Client: The target is a fungal pyrimidine 5'-nucleotidase (Fungi incertae sedis): MSSSQPQRVFFFDIDNCLYPKSTGIFKDMGKRIHAYFKRMGFPDEEATELHHRYYTEYGLAIRGLVKHHDVDPLAYDKEVDQGIPLQDYLKKDDDLRAMLSSMKDVRKWAFTNAYKVHGNRVLEALGVADQFEGMSFCDYEVKDFKCKPQEEFYHIVMKAAGVTDPSLCYFVDDSAVNIDMAKKLGWTAVHVVGDDIVEGKHGDFQIHSVKDLPSVLPQFWEKN

The starting minibinder is: SSSSSSERKARRLIDAAEEYYEARESGDSSGAYSDFAKRAQAILKEMSKSEKREFFSLLSDPDDDPAYDGLSSSQAESFQNFFWDFMMF

Modelled complex:
Amino acid sequence: MSSSQPQRVFFFDIDNCLYPKSTGIFKDMGKRIHAYFKRMGFPDEEATELHHRYYTEYGLAIRGLVKHHDVDPLAYDKEVDQGIPLQDYLKKDDDLRAMLSSMKDVRKWAFTNAYKVHGNRVLEALGVADQFEGMSFCDYEVKDFKCKPQEEFYHIVMKAAGVTDPSLCYFVDDSAVNIDMAKKLGWTAVHVVGDDIVEGKHGDFQIHSVKDLPSVLPQFWEKN
Amino acid sequence: SSSSSSERKARRLIDAAEEYYEARESGDSSGAYSDFAKRAQAILKEMSKSEKREFFSLLSDPDDDPAYDGLSSSQAESFQNFFWDFMMF
């Protein structure tokens, strides 16, 4: 083990966190998921209900589709997530890159509920892929794959990142339930609320944009 | 007639959202949400099935709708997303 590596790890959600929900990707994704349910033969009203139910029960629509409808998740990813024309929504974000590249005494790790293809596409589109040491994702090739906010997935991510002490884990995510689980585990959690209408306060800090991280966790941008 | 009643109820919901964002800005996130949710539920209970469908139609086309004048583009989208989820359950 090298003493030259920082011990703290900062985990970053990707979608609706490294870029704001207002870009329109979230809405486009929702339309494509809905269309997928309809293609399977569900009427509009049932498609909407199943989509919402699977998000709330399983964290992701695809987990419900795999579990209850034997859907091939790689084919789903190709139709839904990979179908999004990211170049229409995202540009290189030099301010985001500057913030990430200037963080001190911390390792950076992407922690997404997306599959790796989508995750990498977003990081590349934003121009920040090289800022992350690794990426933990929902592995669609694994039956019964785990996702946030399942506690097991956080332990899997800590192992992948080589960190065992929860007090060394920092996390930023737009999802209140993902933030609540991280805080339960003893991580320092930052909720990117943005303009979401949300009940109460979640995590140790609440910010409008990921670019506000220096305002709540200045130790990663300060000397000493 | 359907447009006038549905439009007035939509405006009341958007006004409630404006008050939510103002109260949140002043630091009262929990109370702001509770007040907003209660007002939204009461207004939705006043709506017929056809008024709810018309409200959903208004939610999907915010650009030239004067009902959204008090919200930023980002807030209008978040308001739409909330009511989409809220209306489902």
């Amino acid at each position: 083990m090298s003493s030259s590596q920082p011990q703290r790890v900062f985990f970053f959600d990707i979608d609706n966190c490294l870029y704001p929900k207002s870009t329109g990707i979230f809405k486009d994704m929702g339309k494509r998921i809905h269309a997928y349910f309809k293609r399977m033969g569900f009427p509009d009203e049932e498609a909407t209900e199943l989509h919402h139910r699977y998000y709330t029960e399983y964290g992701l629509a695809i987990r419900g589709l795999v579990k209850h409808h034997d859907v091939d998740p790689l084919a789903y990813d190709k139709e839904v997530d990979q179908g999004i024309p990211l170049q229409d929504y995202l540009k290189k974000d030099d301010d985001l890159r500057a913030m990430l590249s200037s963080m001190k005494d911390v390792r950076k790790w992407a922690f997404t509920n997306a599959y790796k293809v989508h995750g990498n596409r977003v990081l590349e589109a934003l121009g920040v892929a090289d800022q992350f040491e690794g990426m933990s994702f929902c592995d669609y090739e694994v039956k019964d794959f785990k996702c946030k906010p399942q506690e097991e997935f956080y332990h899997i991510v800590m192992k992948a990142a080589g960190v065992t002490d929860p007090s060394l884990c920092y996390f930023v995510d737009d999802s209140a339930v993902n933030i609540d689980m991280a805080k339960k585990l003893g991580w320092t959690a930052v909720h990117v609320v943005g303009d979401d209408i949300v009940e109460g306060k979640h995590g140790d800090f609440q910010i409008h944009s990921v670019k506000d991280l220096p305002s709540v966790l200045p130790q990663f941008w300060e000397k000493n | 007639s359907s447009s006038s009643s549905s439009e007035r109820k939509a405006r009341r919901l958007i006004d409630a959202a404006e008050e939510y964002y103002e109260a949140r800005e002043s630091g009262d996130s929990s109370g702001a949400y509770s007040d907003f949710a209660k007002r939204a539920q009461a207004i939705l209970k006043e709506m017929s099935k056809s008024e709810k469908r018309e409200f959903f139609s208004l939610l999907s086309d915010p650009d030239d709708d004067p009902a959204y004048d008090g919200l930023s583009s980002s807030q209008a989208e978040s308001f739409q997303n909330f009511f989409w989820d809220f209306m489902m359950f």

Consultant: Every structure and binding outcome discussed here is a computed prediction, not a measurement.

Client: In which direction do the binder mutations Y20L and S78H push binding?

Consultant: Sharply downward, by prediction. Binder Y20 originally rests on target I197 and hydrogen-bonds to the V198 backbone, while binder S78 bonds to the backbone of target D195. The variant cannot be placed reliably. Losing the ring or crowding the serine's site could be responsible.

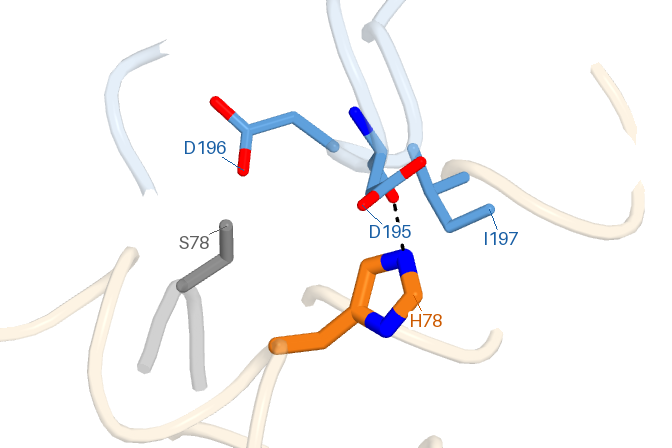
S78H beside target D195, D196 and I197, with the old side chain gray, the new one orange and target residues blue. The close-ups each come from a single predicted structure, whose polar contacts are dashed; the description keeps to bonds found in a majority of the models.

Client: Characterise the effect of R53F, E77M and F89Y on binding.

Consultant: Favourable: predicted binding improves. R53 has no stable partner, whereas F53 meets target D44. E77 only grazes the target, but methionine lies against its S22 and K27. Position 89 stays on target H52, and binder K49 gains a salt bridge to target E49. Added nonpolar contact plausibly helps, and all three mutations enter the parent sequence.

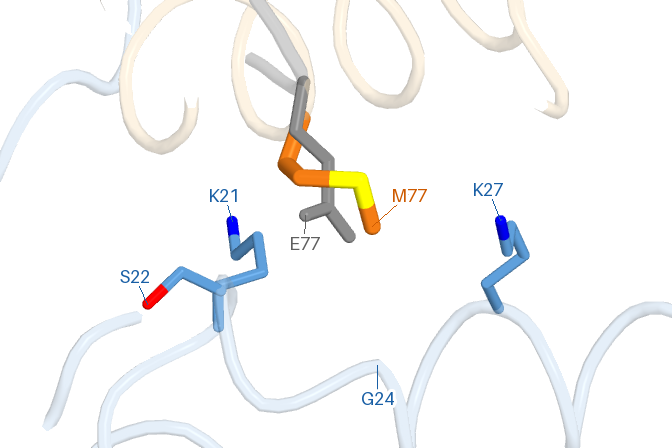
E77M with target K21, S22, G24 and K27.

Client: True or false: Y33N with S74K changes binding very little.

Consultant: False; modelled binding deteriorates greatly, and no dependable pose emerges. Binder Y33 covers target I197, V198 and E199, which a small polar asparagine probably cannot do. Lysine also replaces a serine that hydrogen-bonds to target D195, so blame cannot be assigned.

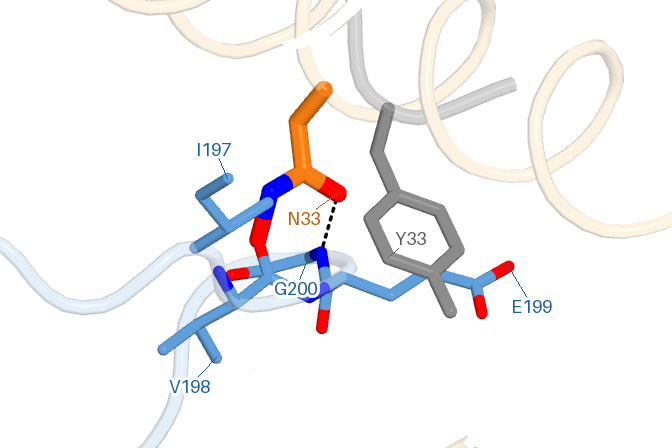
Y33N near target I197, V198, E199 and G200.

Client: Characterise the binding outcome of Y21A, S60H and F79E.

Consultant: Heavily impaired predicted binding. Alanine gives up the hold of binder Y21 on target D195 and I197, and E79 scarcely reaches I197, where phenylalanine sat. H60 touches target G30, in place of the serine's backbone bond to K27. Stripping aromatic cover from I197 is a likely cost, despite a new salt bridge from binder R24 to target D195.

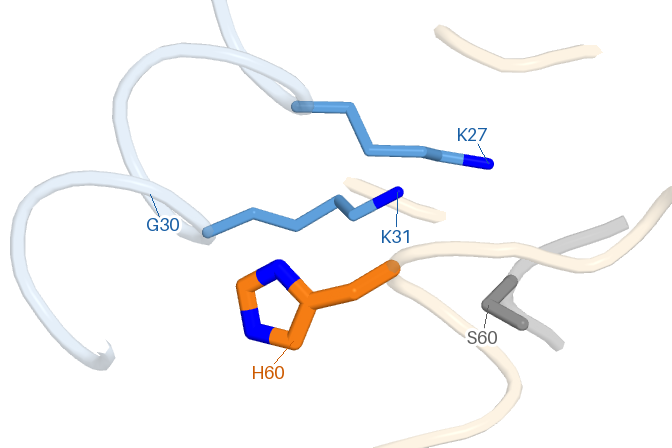
S60H with target K27, G30 and K31.

Client: Is binding diminished in the S60A and S74F variant?

Consultant: Yes, greatly diminished in the prediction. A60 keeps the backbone bond to target K27. F74 still touches target S22 but only leans on D195, without the serine's hydrogen bond, and binder Y21 leaves target I197. I suspect the bulky ring suits this polar spot poorly.

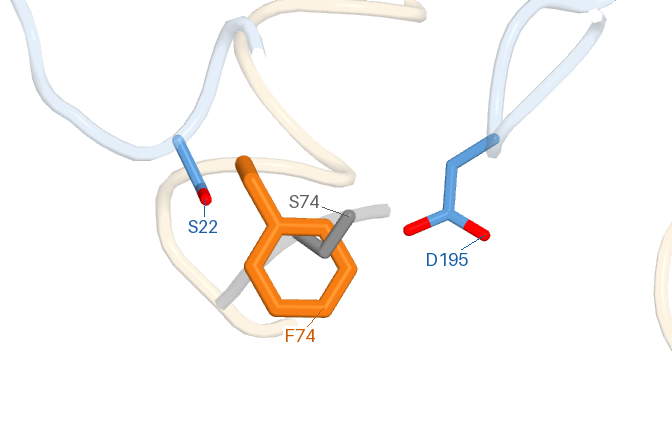
S74F beside target S22 and D195.

Client: Could you let me know whether F53R and M77E are likely to hurt the interaction?

Consultant: Yes, they are predicted to hurt it. R53 forms a salt bridge with target E45, replacing the ring's contact with D44, and E77 touches target F26 instead of S22 and K27. Binder K49 loses its salt bridge. Since Y89 remains, this reversal suggests the earlier gain owes something to F53, M77 or both.

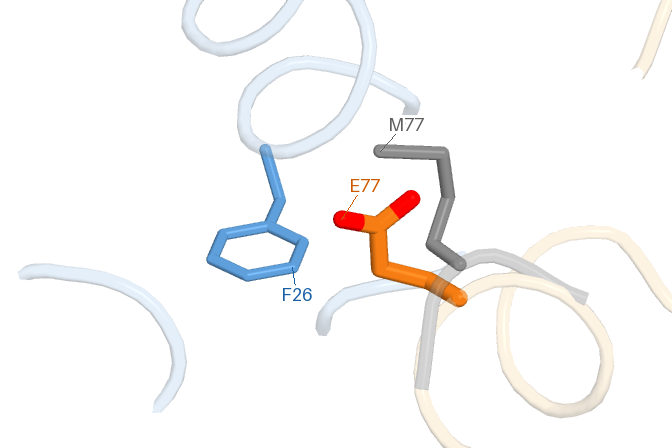
M77E near target F26, with the old binder laid onto the new pose.

Client: Which way do N81D and Y89F push binding?

Consultant: Upward, according to the prediction. N81 rests on target F26, whereas aspartate forms a salt bridge with target K21, albeit near the like-charged D196. F89 extends the tyrosine's contact with target H52 to T48 and E49. Charge pairing and broader packing may both contribute, and the parent sequence takes both mutations.

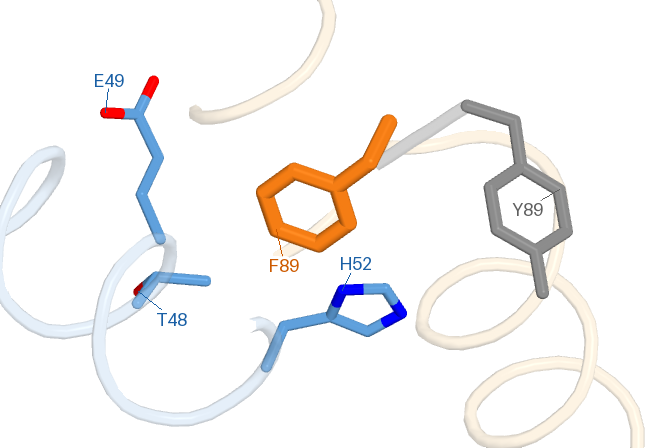
Y89F against target T48, E49 and H52.

Client: How would you characterise the effect of Y33R and F89Y?

Consultant: Very unfavourable: predicted binding suffers, and the complex has no trustworthy arrangement. The mutations remove the ring covering target I197 to E199 and add a hydroxyl to the one on target T48, E49 and H52. Y89 is compatible with a defined pose earlier, so I suspect R33 more.

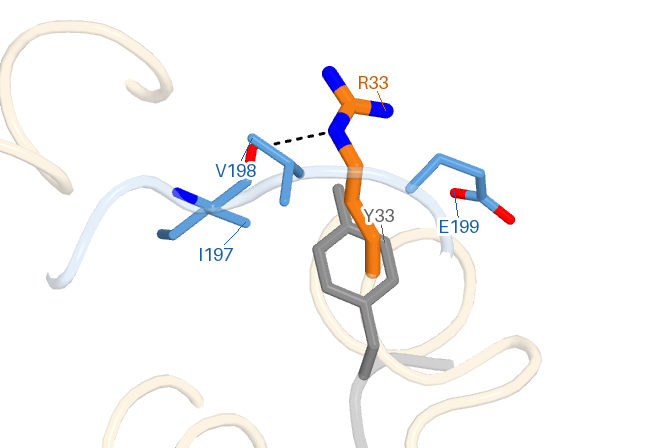
Y33R by target I197, V198 and E199.

Client: True or false: Y33W with K49H makes little difference.

Consultant: False; computed binding falls a long way. Tryptophan touches target I197, V198 and E199 just as tyrosine does, but H49 forfeits the salt bridge to target E49. That loss may matter, or the larger ring may fit less well; this pair cannot separate the two.

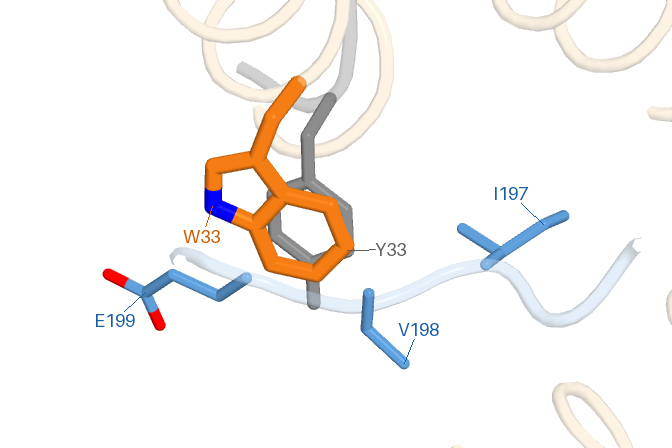
Y33W against target I197, V198 and E199.

Client: What is the binding outcome of S50D and S78R?

Consultant: Strongly impaired binding is predicted. S50 only brushes target E45, and aspartate finds no lasting partner. R78 turns the serine's hydrogen bond with target D196 into a salt bridge, but brings positive charge close to target K21. Binder K49 also loses its salt bridge. Arginine may be too large here, and D50 may be unwelcome near an acidic helix.

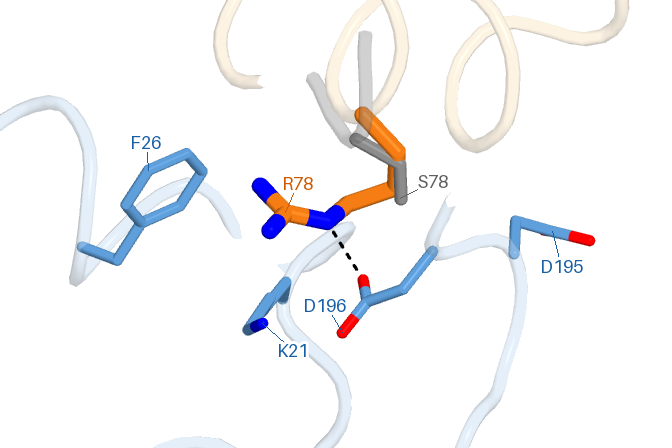
S78R among target K21, F26, D195 and D196.

Client: Is binding diminished by Y20F with F53R?

Consultant: Yes, predicted binding is diminished. F20 keeps the tyrosine's contact with target I197. R53 trades packing across target E45, T48 and E49 for a salt bridge to E45, and binder K49 again loses its partner. Both designs restoring arginine lose ground, which suggests the flat ring serves better, though neither isolates it.

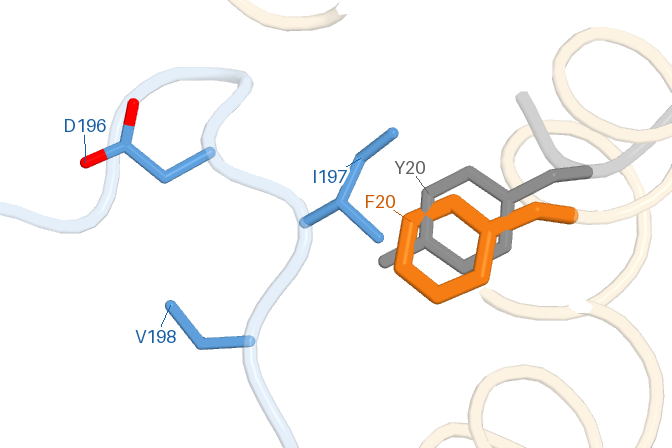
Y20F with target D196, I197 and V198.

Client: Are F36Y and S72F likely to hurt the interaction?

Consultant: Yes, they are expected to hurt it badly, leaving no credible pose. Binder F36 sits on target I197, and S72 lies at the fringe of target D195. A hydroxyl in a nonpolar contact or a bulky ring in the binder's loop might each be disruptive.

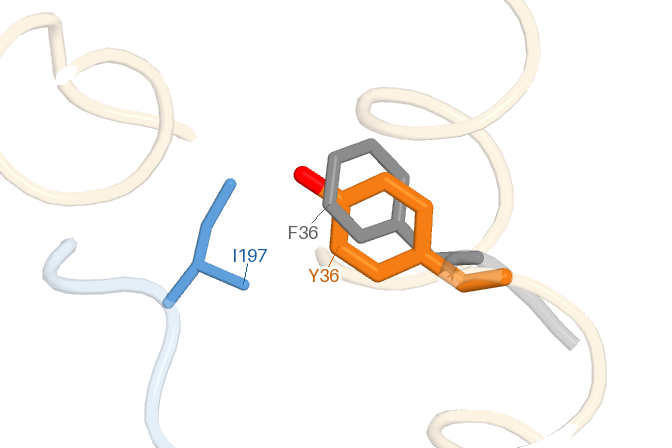
F36Y near target I197, with the variant laid onto the earlier design's pose.

Client: In which direction do G31A and F56N move binding?

Consultant: Upward in the model, and both join the parent sequence. Position 31 has no steady contact either way, and N56 largely gives up the phenylalanine's contact with target T48. Binder M88 now meets T48, and binder L59 gains a backbone bond to target K27. Alanine may steady its helix, but the mutated residues' contacts do not explain the gain.

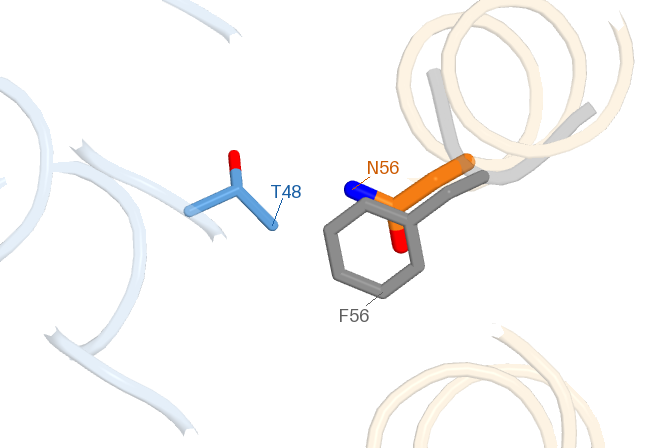
F56N beside target T48.

Client: Characterise the effect of D85E and F89L.

Consultant: Neutral: predicted binding is about the same. E85 keeps the backbone bond to target H52 and adds contact with Y55, while leucine stays on target E49 and H52 but lets go of T48. Small changes may offset each other. The parent sequence stands.

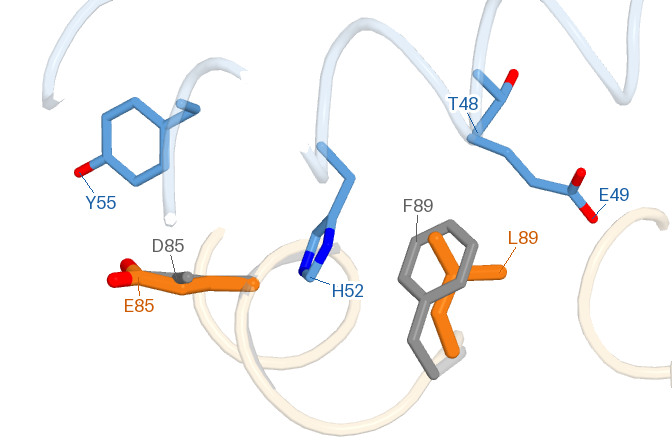
F89L and D85E with target T48, E49, H52 and Y55.

Client: True or false: Y33R with Q80E changes binding very little.

Consultant: False; predicted binding deteriorates severely. R33 reaches target I197 and E199 but misses V198, which tyrosine covers. E80 converts simple contact with target K27 into a salt bridge, while binder F89 slips off target T48 and E49. Every design replacing Y33 fares badly, hinting that tyrosine fits particularly well, though each carries another mutation.

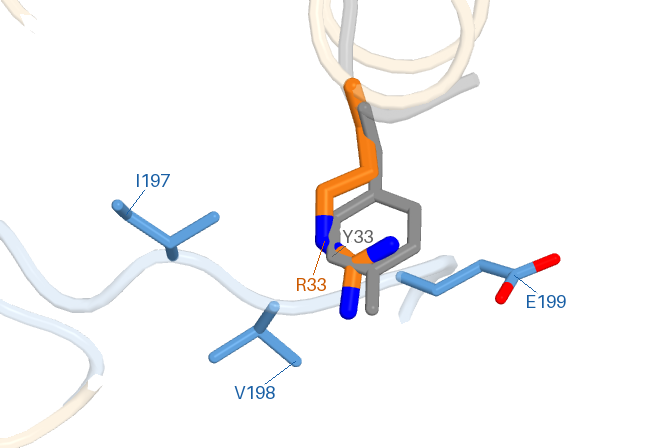
Y33R alongside target I197, V198 and E199.

Client: Characterise the binding outcome of S78G and D85K.

Consultant: Improved binding is predicted, and the parent sequence adopts both. Glycine surrenders the serine's hydrogen bond to target D196 and makes only glancing contact, while binder S74 gains packing on target D195. K85 retains the backbone bond to target H52 and adds packing and a hydrogen bond with Y55. Either that longer reach or the extra room at 78 could help.

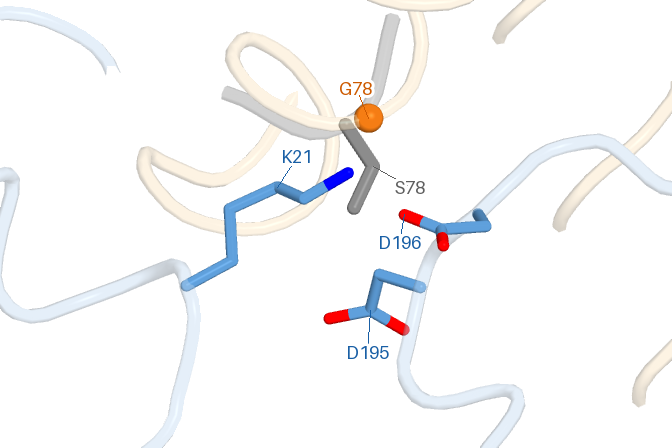
S78G near target K21, D195 and D196.

Client: Is binding diminished with S57D and W84F?

Consultant: No, it is essentially undiminished in the prediction. Position 57 stays clear of the target. F84 keeps the tryptophan's packing on target H51 and H52, loses Y55 and the backbone bond, and picks up T48. A smaller aromatic seems adequate, but neither mutation is kept.

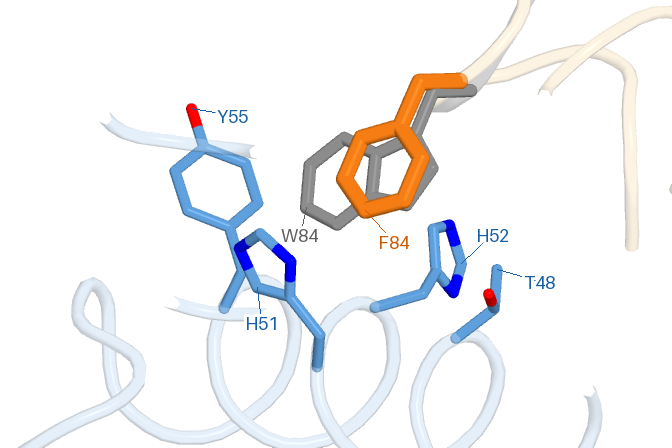
W84F with target T48, H51, H52 and Y55.

Client: Could you tell me whether Y21F and P62T are likely to hurt the interaction?

Consultant: No, the predicted interaction stays about the same. F21 loses the hydrogen bond to the backbone of target D195 but still rests on D195 and I197, suggesting the ring matters more than its hydroxyl. Position 62 only skims target K27 either way. The parent sequence is unchanged.

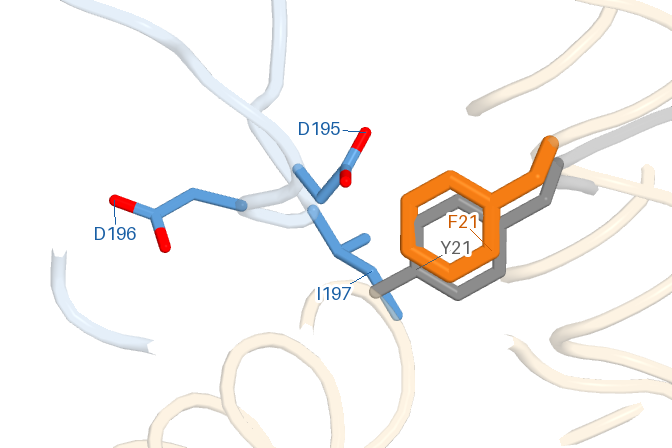
Y21F beside target D195, D196 and I197.

Client: Which design is best overall?

Consultant: The one carrying G31A, R53F, F56N, E77M, S78G, N81D and D85K, with a confidently modelled interface and far better predicted binding than the start: SSSSSSERKARRLIDAAEEYYEARESGDSSAAYSDFAKRAQAILKEMSKSEKFEFNSLLSDPDDDPAYDGLSSSQAMGFQDFFWKFMMF

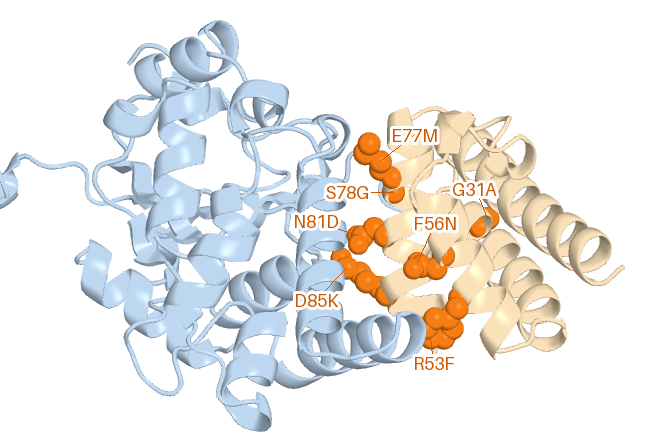
The whole final complex, with the target pale blue, the binder pale orange and side chains that differ from the start as orange spheres.

Client: What does this target want from a binder?

Consultant: The predictions favour aromatic cover around target I197, from binder Y20, Y21, Y33, F36, F79 and F82, with phenylalanine tolerated at 21. Beside it, the target's acidic D195 and D196 loop suits hydrogen bonds from binder R24 and S74, and a very small residue at 78.

Around target K21 to K27, they favour methionine at binder position 77 and aspartate at 81. Along the target helix from E45 to Y55, they favour binder K49 for charge pairing, F53 for packing, an aromatic at 84, lysine at 85 and nonpolar side chains at 88 and 89.

They discourage replacing Y33, stripping rings from around target I197, and adding bulk at binder positions 74 or 78. New salt bridges do not guarantee a predicted gain, especially when they cost packing. Because mutations come in groups, each single-position preference remains an inference.